Nanobody design against the acyl carrier protein of Stentor coeruleus

Target sequence: MWKIALLRRTSSFYNTALMILKKFDRFDAQKYAPEKETTQFGLDSLDTVEFVIAMEDCLKIELTDEEALSINSINQALEMFKKYKTID

Starting nanobody, numbered sequentially along the chain: QVQLVESGGGLVQAGGSLRLSCTASGRTSDIYASAWFRQAPGKEREFLATVRWDSGSTYYMDSVKGRFTISRDKGKNTVYLQMDSLKPEDTAVYYCTAFDENSNRFPYWGQGTQVTVSS

Folding the sequences together gives this model.
């Protein structure tokens, strides 16, 4: 039971991120991996900033400048956002 | 839809100041955040600052932090960029944009306003 809940919460984050990523014209789903830098799957620096703002809106969490600027991959995004929300 | 109208650009001496304004009209209720970007000739667009509409909290790139201040007036549907201590390298076309909750993107952009900083 708890293992499924942990997976679903982490899965919910990655599903939300992927939903947003798919809206970027330059997103390359074939190259995507959550550990890769966003530039490795087609996003430029503008797209990455826009992605972070979109995640803030979806999650209702506002990051600091330092936190937002440190995000270069989906796994890094998870690390920053989980400071404000329990992700089991 | 949403229309964005920028104003306040112009020619200014190095060390000077300008205040840019961006007024939104149309269906503005779904805007989460507004932002300023700039683009110099031959360069990629550069993100500068964003303000979240409900909270008023802000976030800046290091290149402009301390010199530029973004703010908003919800009553006027207007976002401002106060630019102080301007340098020749700040010369660019400045764009305001608005993040739409429904699209999860910045689909609305102004026409841009030219800022020229002379040495």
């Amino acid at each position: 039971m708890w293992k499924i809940a942990l997976l679903r919460r982490t899965s919910s984050f990655y599903n939300t991120a992927l939903m947003i990523l798919k809206k970027f014209d330059r997103f390359d789903a074939q190259k995507y991996a959550p550990e890769k830098e966003t530039t490795q799957f087609g996003l430029d620096s503008l797209d990455t900033v826009e992605f972070v703002i979109a995640m803030e809106d979806c999650l209702k969490i506002e990051l600091t400048d330092e936190e937002a600027l440190s995000i270069n991959s989906i796994n890094q995004a998870l690390e920053m956002f989980k400071k404000y929300k329990t992700i089991d | 839809q949403v229309q964005l109208v920028e104003s306040g650009g112009g020619l200014v001496q190095a060390g000077g100041s300008l205040r840019l304004s961006c007024t939104a009209s149309g269906r503005t209720s779904d805007i989460y955040a507004s932002a300023w970007f700039r683009q110099a000739p031959g360069k990629e667009r550069e993100f500068l600052a964003t303000v979240r509409w409900d909270s008023g909290s802000t976030y800046y790139m290091d290149s402009v932090k301390g010199r530029f201040t973004i703010s908003r007036d919800k009553g006027k549907n207007t976002v401002y960029l106060q630019m102080d201590s301007l340098k020749p390298e700040d010369t660019a076309v400045y764009y305001c944009t608005a993040f739409d909750e429904n699209s999860n993107r910045f689909p609305y952009w102004g026409q841009g306003t030219q800022v020229t900083v002379s040495s």

All structures here are predictions, and each binding outcome is computed from them rather than measured.

Y32D+S57H scores below the starting design, which remains the template, the best design so far. In CDR1, Y32 lies against the target's I53, E56 and D57 and hydrogen bonds to E56; aspartate gives this up and puts a negative charge beside D57. In CDR2, H57 trades serine's hydrogen bond with target E62 for packing there and a bond to the L63 backbone. Lost packing and charge repulsion at 32 are plausible causes, but the mutations are not separated.

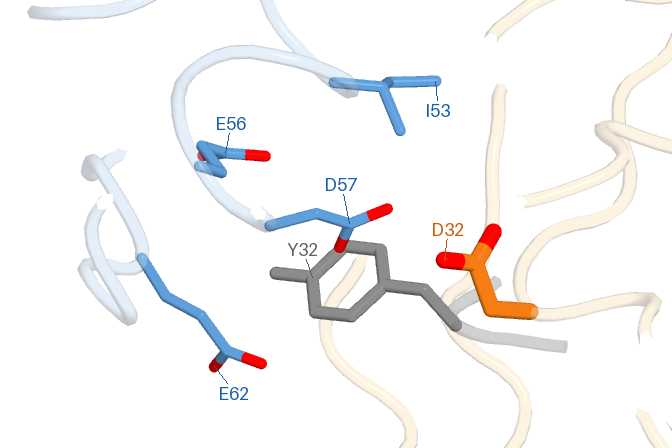
Y32D near target I53, E56 and D57, with the old side chain gray, the new one orange and target residues blue. These views use one predicted model apiece and draw its polar contacts as dashes; some don't hold up in repeat predictions, and the text doesn't count them.

S55T+F106V is predicted to weaken binding sharply and is dropped. In the template, S55 of CDR2 hydrogen bonds to target E62, while F106 of CDR3 rests on target E50 and I53 and bonds to E50 through its backbone. The variant cannot be placed reliably on the target. Valine may be too small to replace the ring, though S55T could also contribute.

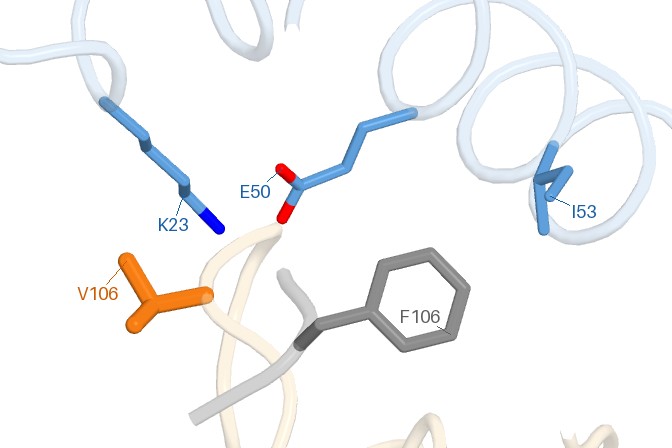
F106V laid onto the template's pose, with target K23, E50 and I53.

T50M is expected to enhance affinity and becomes the template. Both residues at this CDR2 position contact target I53, but the longer, nonpolar methionine probably fits against it more fully. Elsewhere, the binder's F99 shifts from target D57 to E50, N104 reaches A54, and R105 adds a salt bridge to D47, while Y32 stops packing against E56.

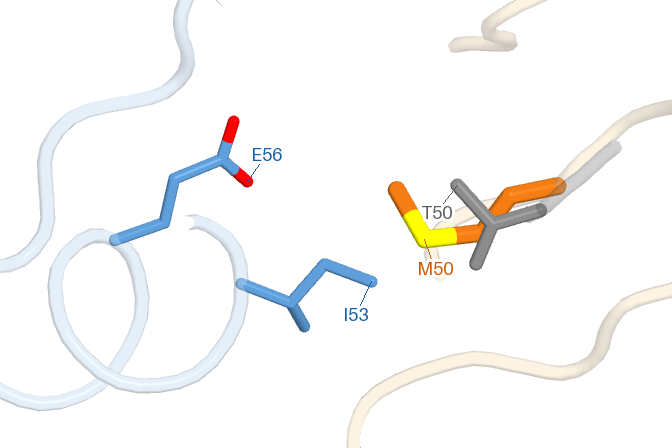
T50M beside target I53 and E56.

With F106T, the design falls far behind in the prediction, and the template stands. Phenylalanine covers target E50 and I53, whereas the threonine variant yields no dependable complex. This single mutation suggests that a small, polar side chain cannot supply the surface needed here.

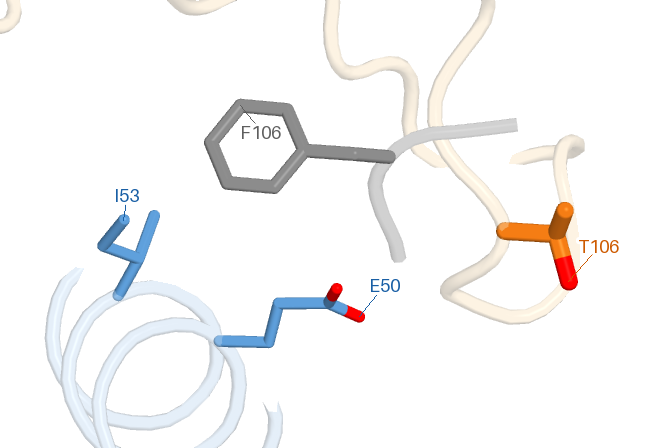
F106T overlaid on the template's pose, with target E50 and I53.

P107A comes out ahead in the prediction and is carried forward. Neither proline nor alanine at this CDR3 position touches the target consistently, so contacts do not explain the gain. Removing proline's backbone constraint might help the neighboring F106 settle.

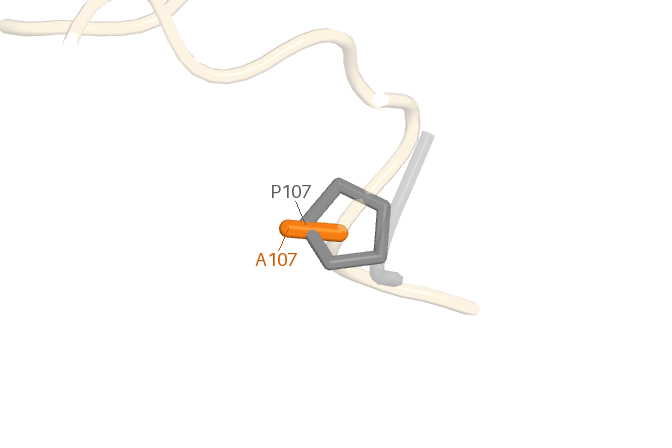
P107A, with no target residue close enough to be drawn.

F99R is expected to reduce affinity greatly and is rejected. This CDR3 phenylalanine sits on the target helix at E50, I53 and A54, and with arginine the binding arrangement becomes uncertain. Although the target is acidic nearby, I53 and A54 form a nonpolar patch that probably accommodates a charge poorly.

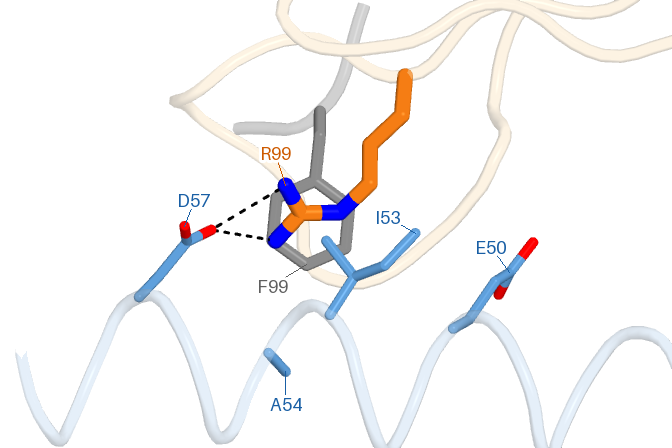
F99R with target E50, I53, A54 and D57.

R105Y scores below the template and is not kept. The CDR3 arginine lies against target F24 and E50 and forms salt bridges with D47 and E50. Tyrosine only grazes E50, and the binder's N104 also loses its hydrogen bond to target K23. The likely cost is the missing positive charge beside these acidic residues.

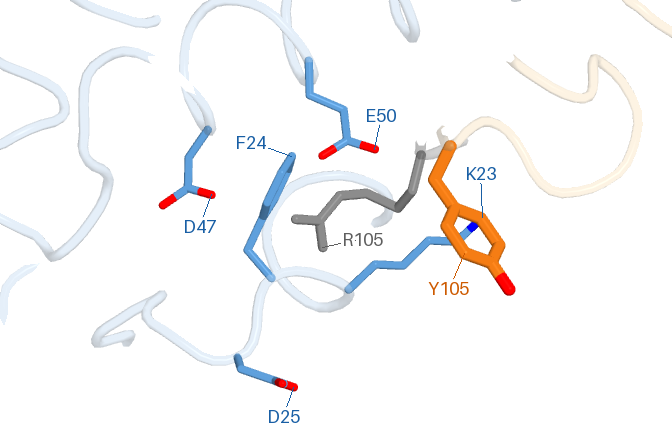
R105Y among target F24, D47 and E50.

For Y32S, the prediction is much weaker binding, so tyrosine stays. Serine can hydrogen bond to target D57, but it loses the packing on I53 and D57 and the bond to E56. The binder's R52 also lets go of the target L63 backbone. A small hydroxyl side chain appears to be no substitute for the ring.

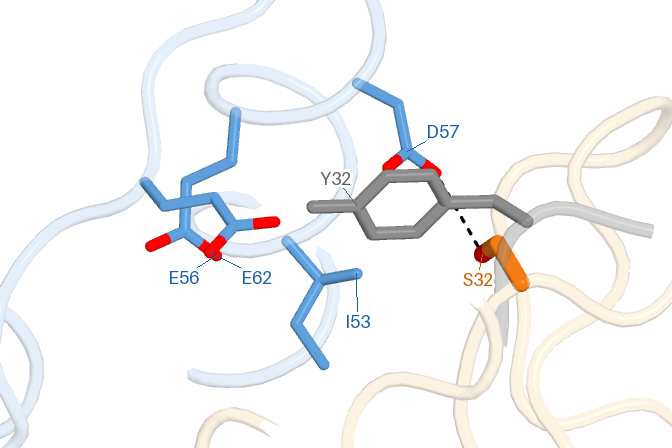
Y32S near target I53, E56 and D57.

S57Y scores far below the template and is discarded. The binder's serine hydrogen bonds to E62 in a target loop, while tyrosine merely leans against it. As with histidine earlier, a ring displaces that bond, suggesting that this spot suits a compact donor.

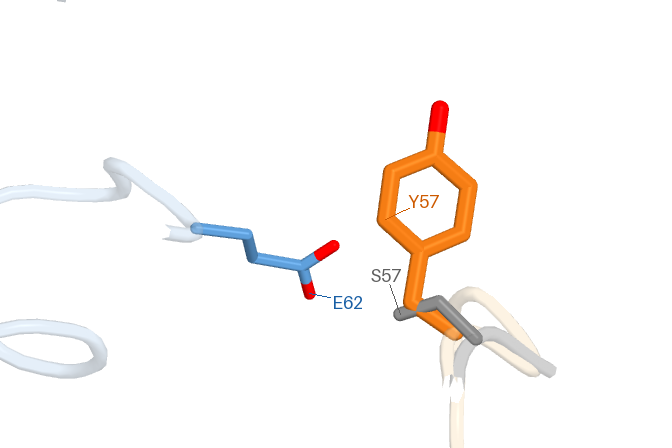
S57Y beside target E62.

Y59L+E101R is predicted to strengthen binding and becomes the new template. In CDR2, leucine keeps tyrosine's contacts with target D65 and L69 but loses A68. In CDR3, E101 had placed a negative charge against target D57; arginine keeps the packing and forms a salt bridge, although it approaches the target's positive K60. The pair gains even though N104 loses its bond to target K23 and R105 its bridge to D47. Charge reversal is an appealing explanation, but neither mutation is tested alone.

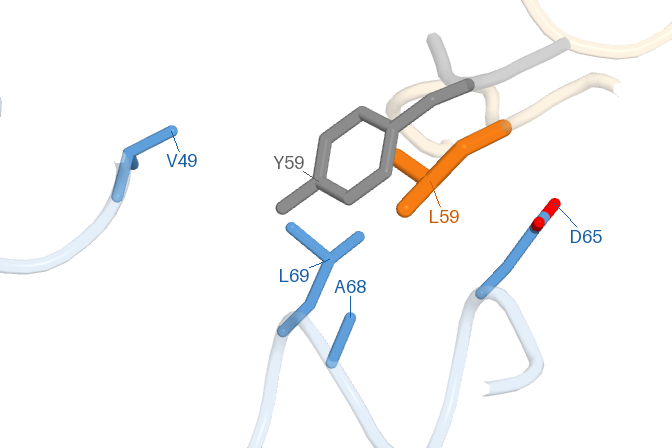
Y59L with target D65, A68 and L69.

M50R comes out behind in the prediction, leaving the template unchanged. Where methionine packs against target I53, arginine only brushes I53 and E56 and forms no salt bridge. The binder's Y32 and R52 also lose their hydrogen bonds to target E56 and the L63 backbone, respectively. The position seems to need nonpolar contact more than length.

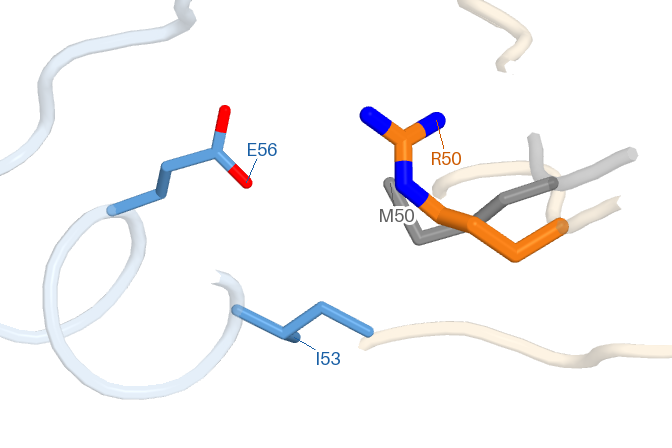
M50R near target I53 and E56.

T58N+N104H scores about level with the template and is not adopted. Position 58 in CDR2 has only marginal contact with target D65 as either residue. In CDR3, histidine keeps asparagine's contact with target A54 and adds packing and a hydrogen bond with K23. These additions bring no evident net benefit in this pair.

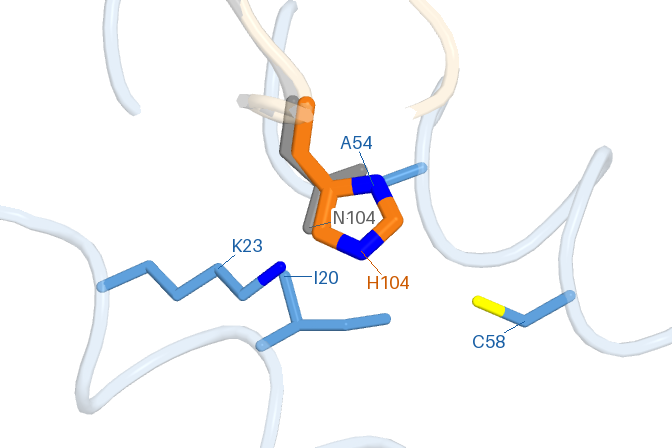
N104H with target I20, K23 and A54.

M50T, a return to the starting residue, is expected to reduce affinity, and methionine is retained. Threonine hardly reaches target I53, and the binder's N104 and F106 lose contact with target A54 and L46, respectively. Some contacts appear elsewhere, including L59 with target A68, but the result again points to the value of methionine's nonpolar reach.

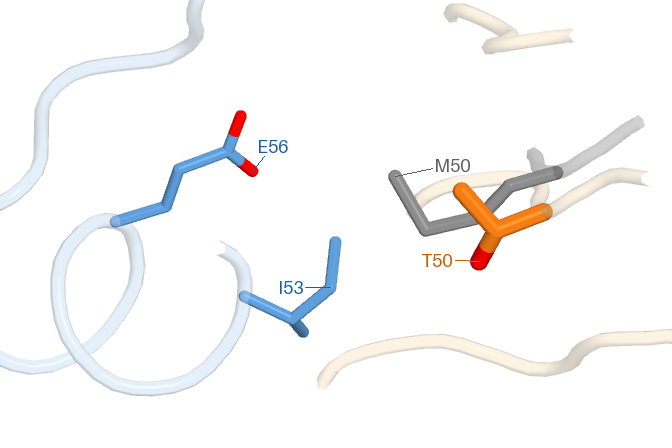
M50T beside target I53 and E56.

D54S leaves predicted affinity essentially unchanged, so the template stays. Neither side chain at this CDR2 position makes a lasting contact with the target. Removing a negative charge away from the contact surface apparently matters little.

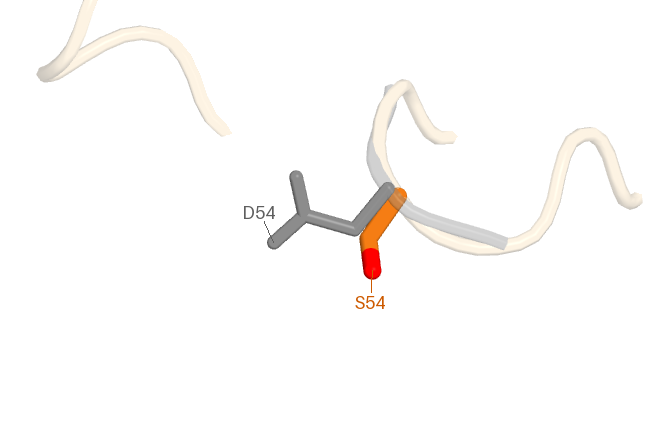
D54S, with no target residue near enough to show.

Y32R is predicted to weaken binding and is set aside. Arginine packs against target D57 and forms a salt bridge with it, but gives up tyrosine's contacts with I53 and E56, including the hydrogen bond. A complementary charge does not appear to repay that loss of coverage.

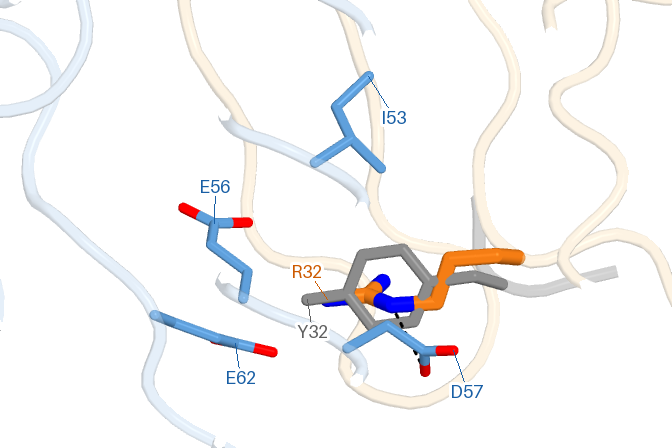
Y32R with target I53, E56 and D57.

Y32Q lands far behind the template in the prediction and is also left out. Glutamine touches only target D57, with neither tyrosine's hold on I53 and E56 nor arginine's salt bridge. Every replacement at 32 loses I53 and E56, suggesting that the ring and its hydroxyl work together here.

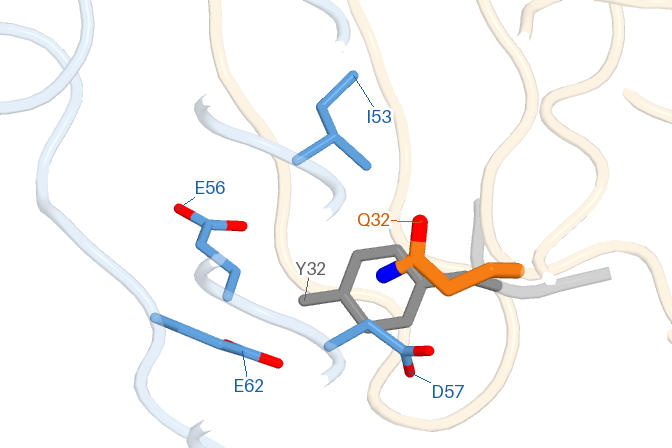
Y32Q near target I53, E56 and D57.

R52K+F99L is expected to lower affinity substantially and is not taken forward. In CDR2, lysine preserves the salt bridge to target E56 but loses arginine's packing on E62 and bond to the L63 backbone. L99 retains target I53 but no longer covers E50 or A54. The binder's Y32 also loses its bond to E56, and R101 disengages from D57. Both mutations are chemically conservative, yet each reaches less of the target; their shares of the loss are unknown.

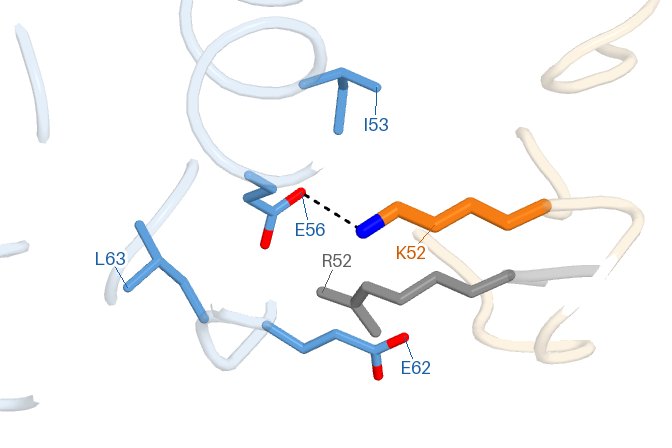
R52K with target E56, E62 and L63.

S55K+R105F scores below the template, which is kept. Lysine at 55 scarcely meets target E62, where serine made a hydrogen bond. F105 packs against target K23, F24 and E50 but lacks arginine's salt bridge to E50 and bond to the K23 backbone. This is consistent with R105Y, although S55K may share the cost.

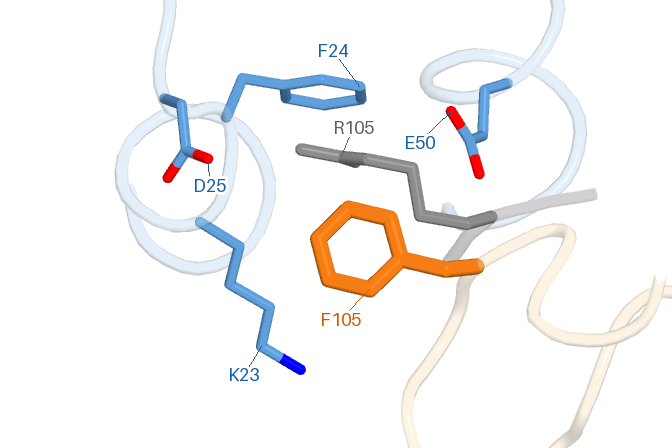
R105F among target K23, F24 and E50.

The best design overall carries T50M+Y59L+E101R+P107A. It scores far above the start, and its interface is predicted with confidence.

Final sequence: QVQLVESGGGLVQAGGSLRLSCTASGRTSDIYASAWFRQAPGKEREFLAMVRWDSGSTLYMDSVKGRFTISRDKGKNTVYLQMDSLKPEDTAVYYCTAFDRNSNRFAYWGQGTQVTVSS

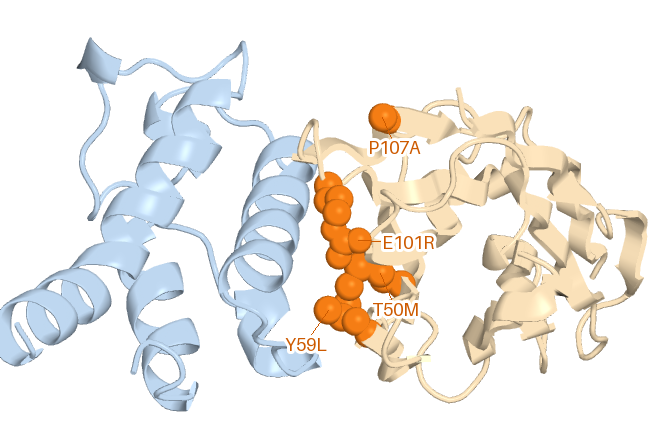
The final complex, with the target pale blue, the binder pale orange and the side chains that differ from the start as orange spheres.

The predictions favor a binder that covers the target helix around I53 with large aromatic or nonpolar side chains: Y32, M50, F99 and F106, with Y32 also hydrogen bonding to E56. Around this core, they favor arginines facing acidic target residues, with R105 at E50, R52 at E56 and R101 at D57, though the evidence for R52 and R101 comes from paired mutations. Small hydrogen bond donors at binder positions 55 and 57 suit target E62, with clearer support at 57. In the framework, F37 and M61 contact target L46 and L69, respectively, and K65 pairs with D65, but their importance is untested. Alanine is preferred to proline at 107, and leucine at 59 is compatible with a gain. The changes predicted to be worth avoiding are small or polar replacements in the core, arginine at 32, 50 or 99 despite the acidic surroundings, and aromatic rings in place of S57 or R105.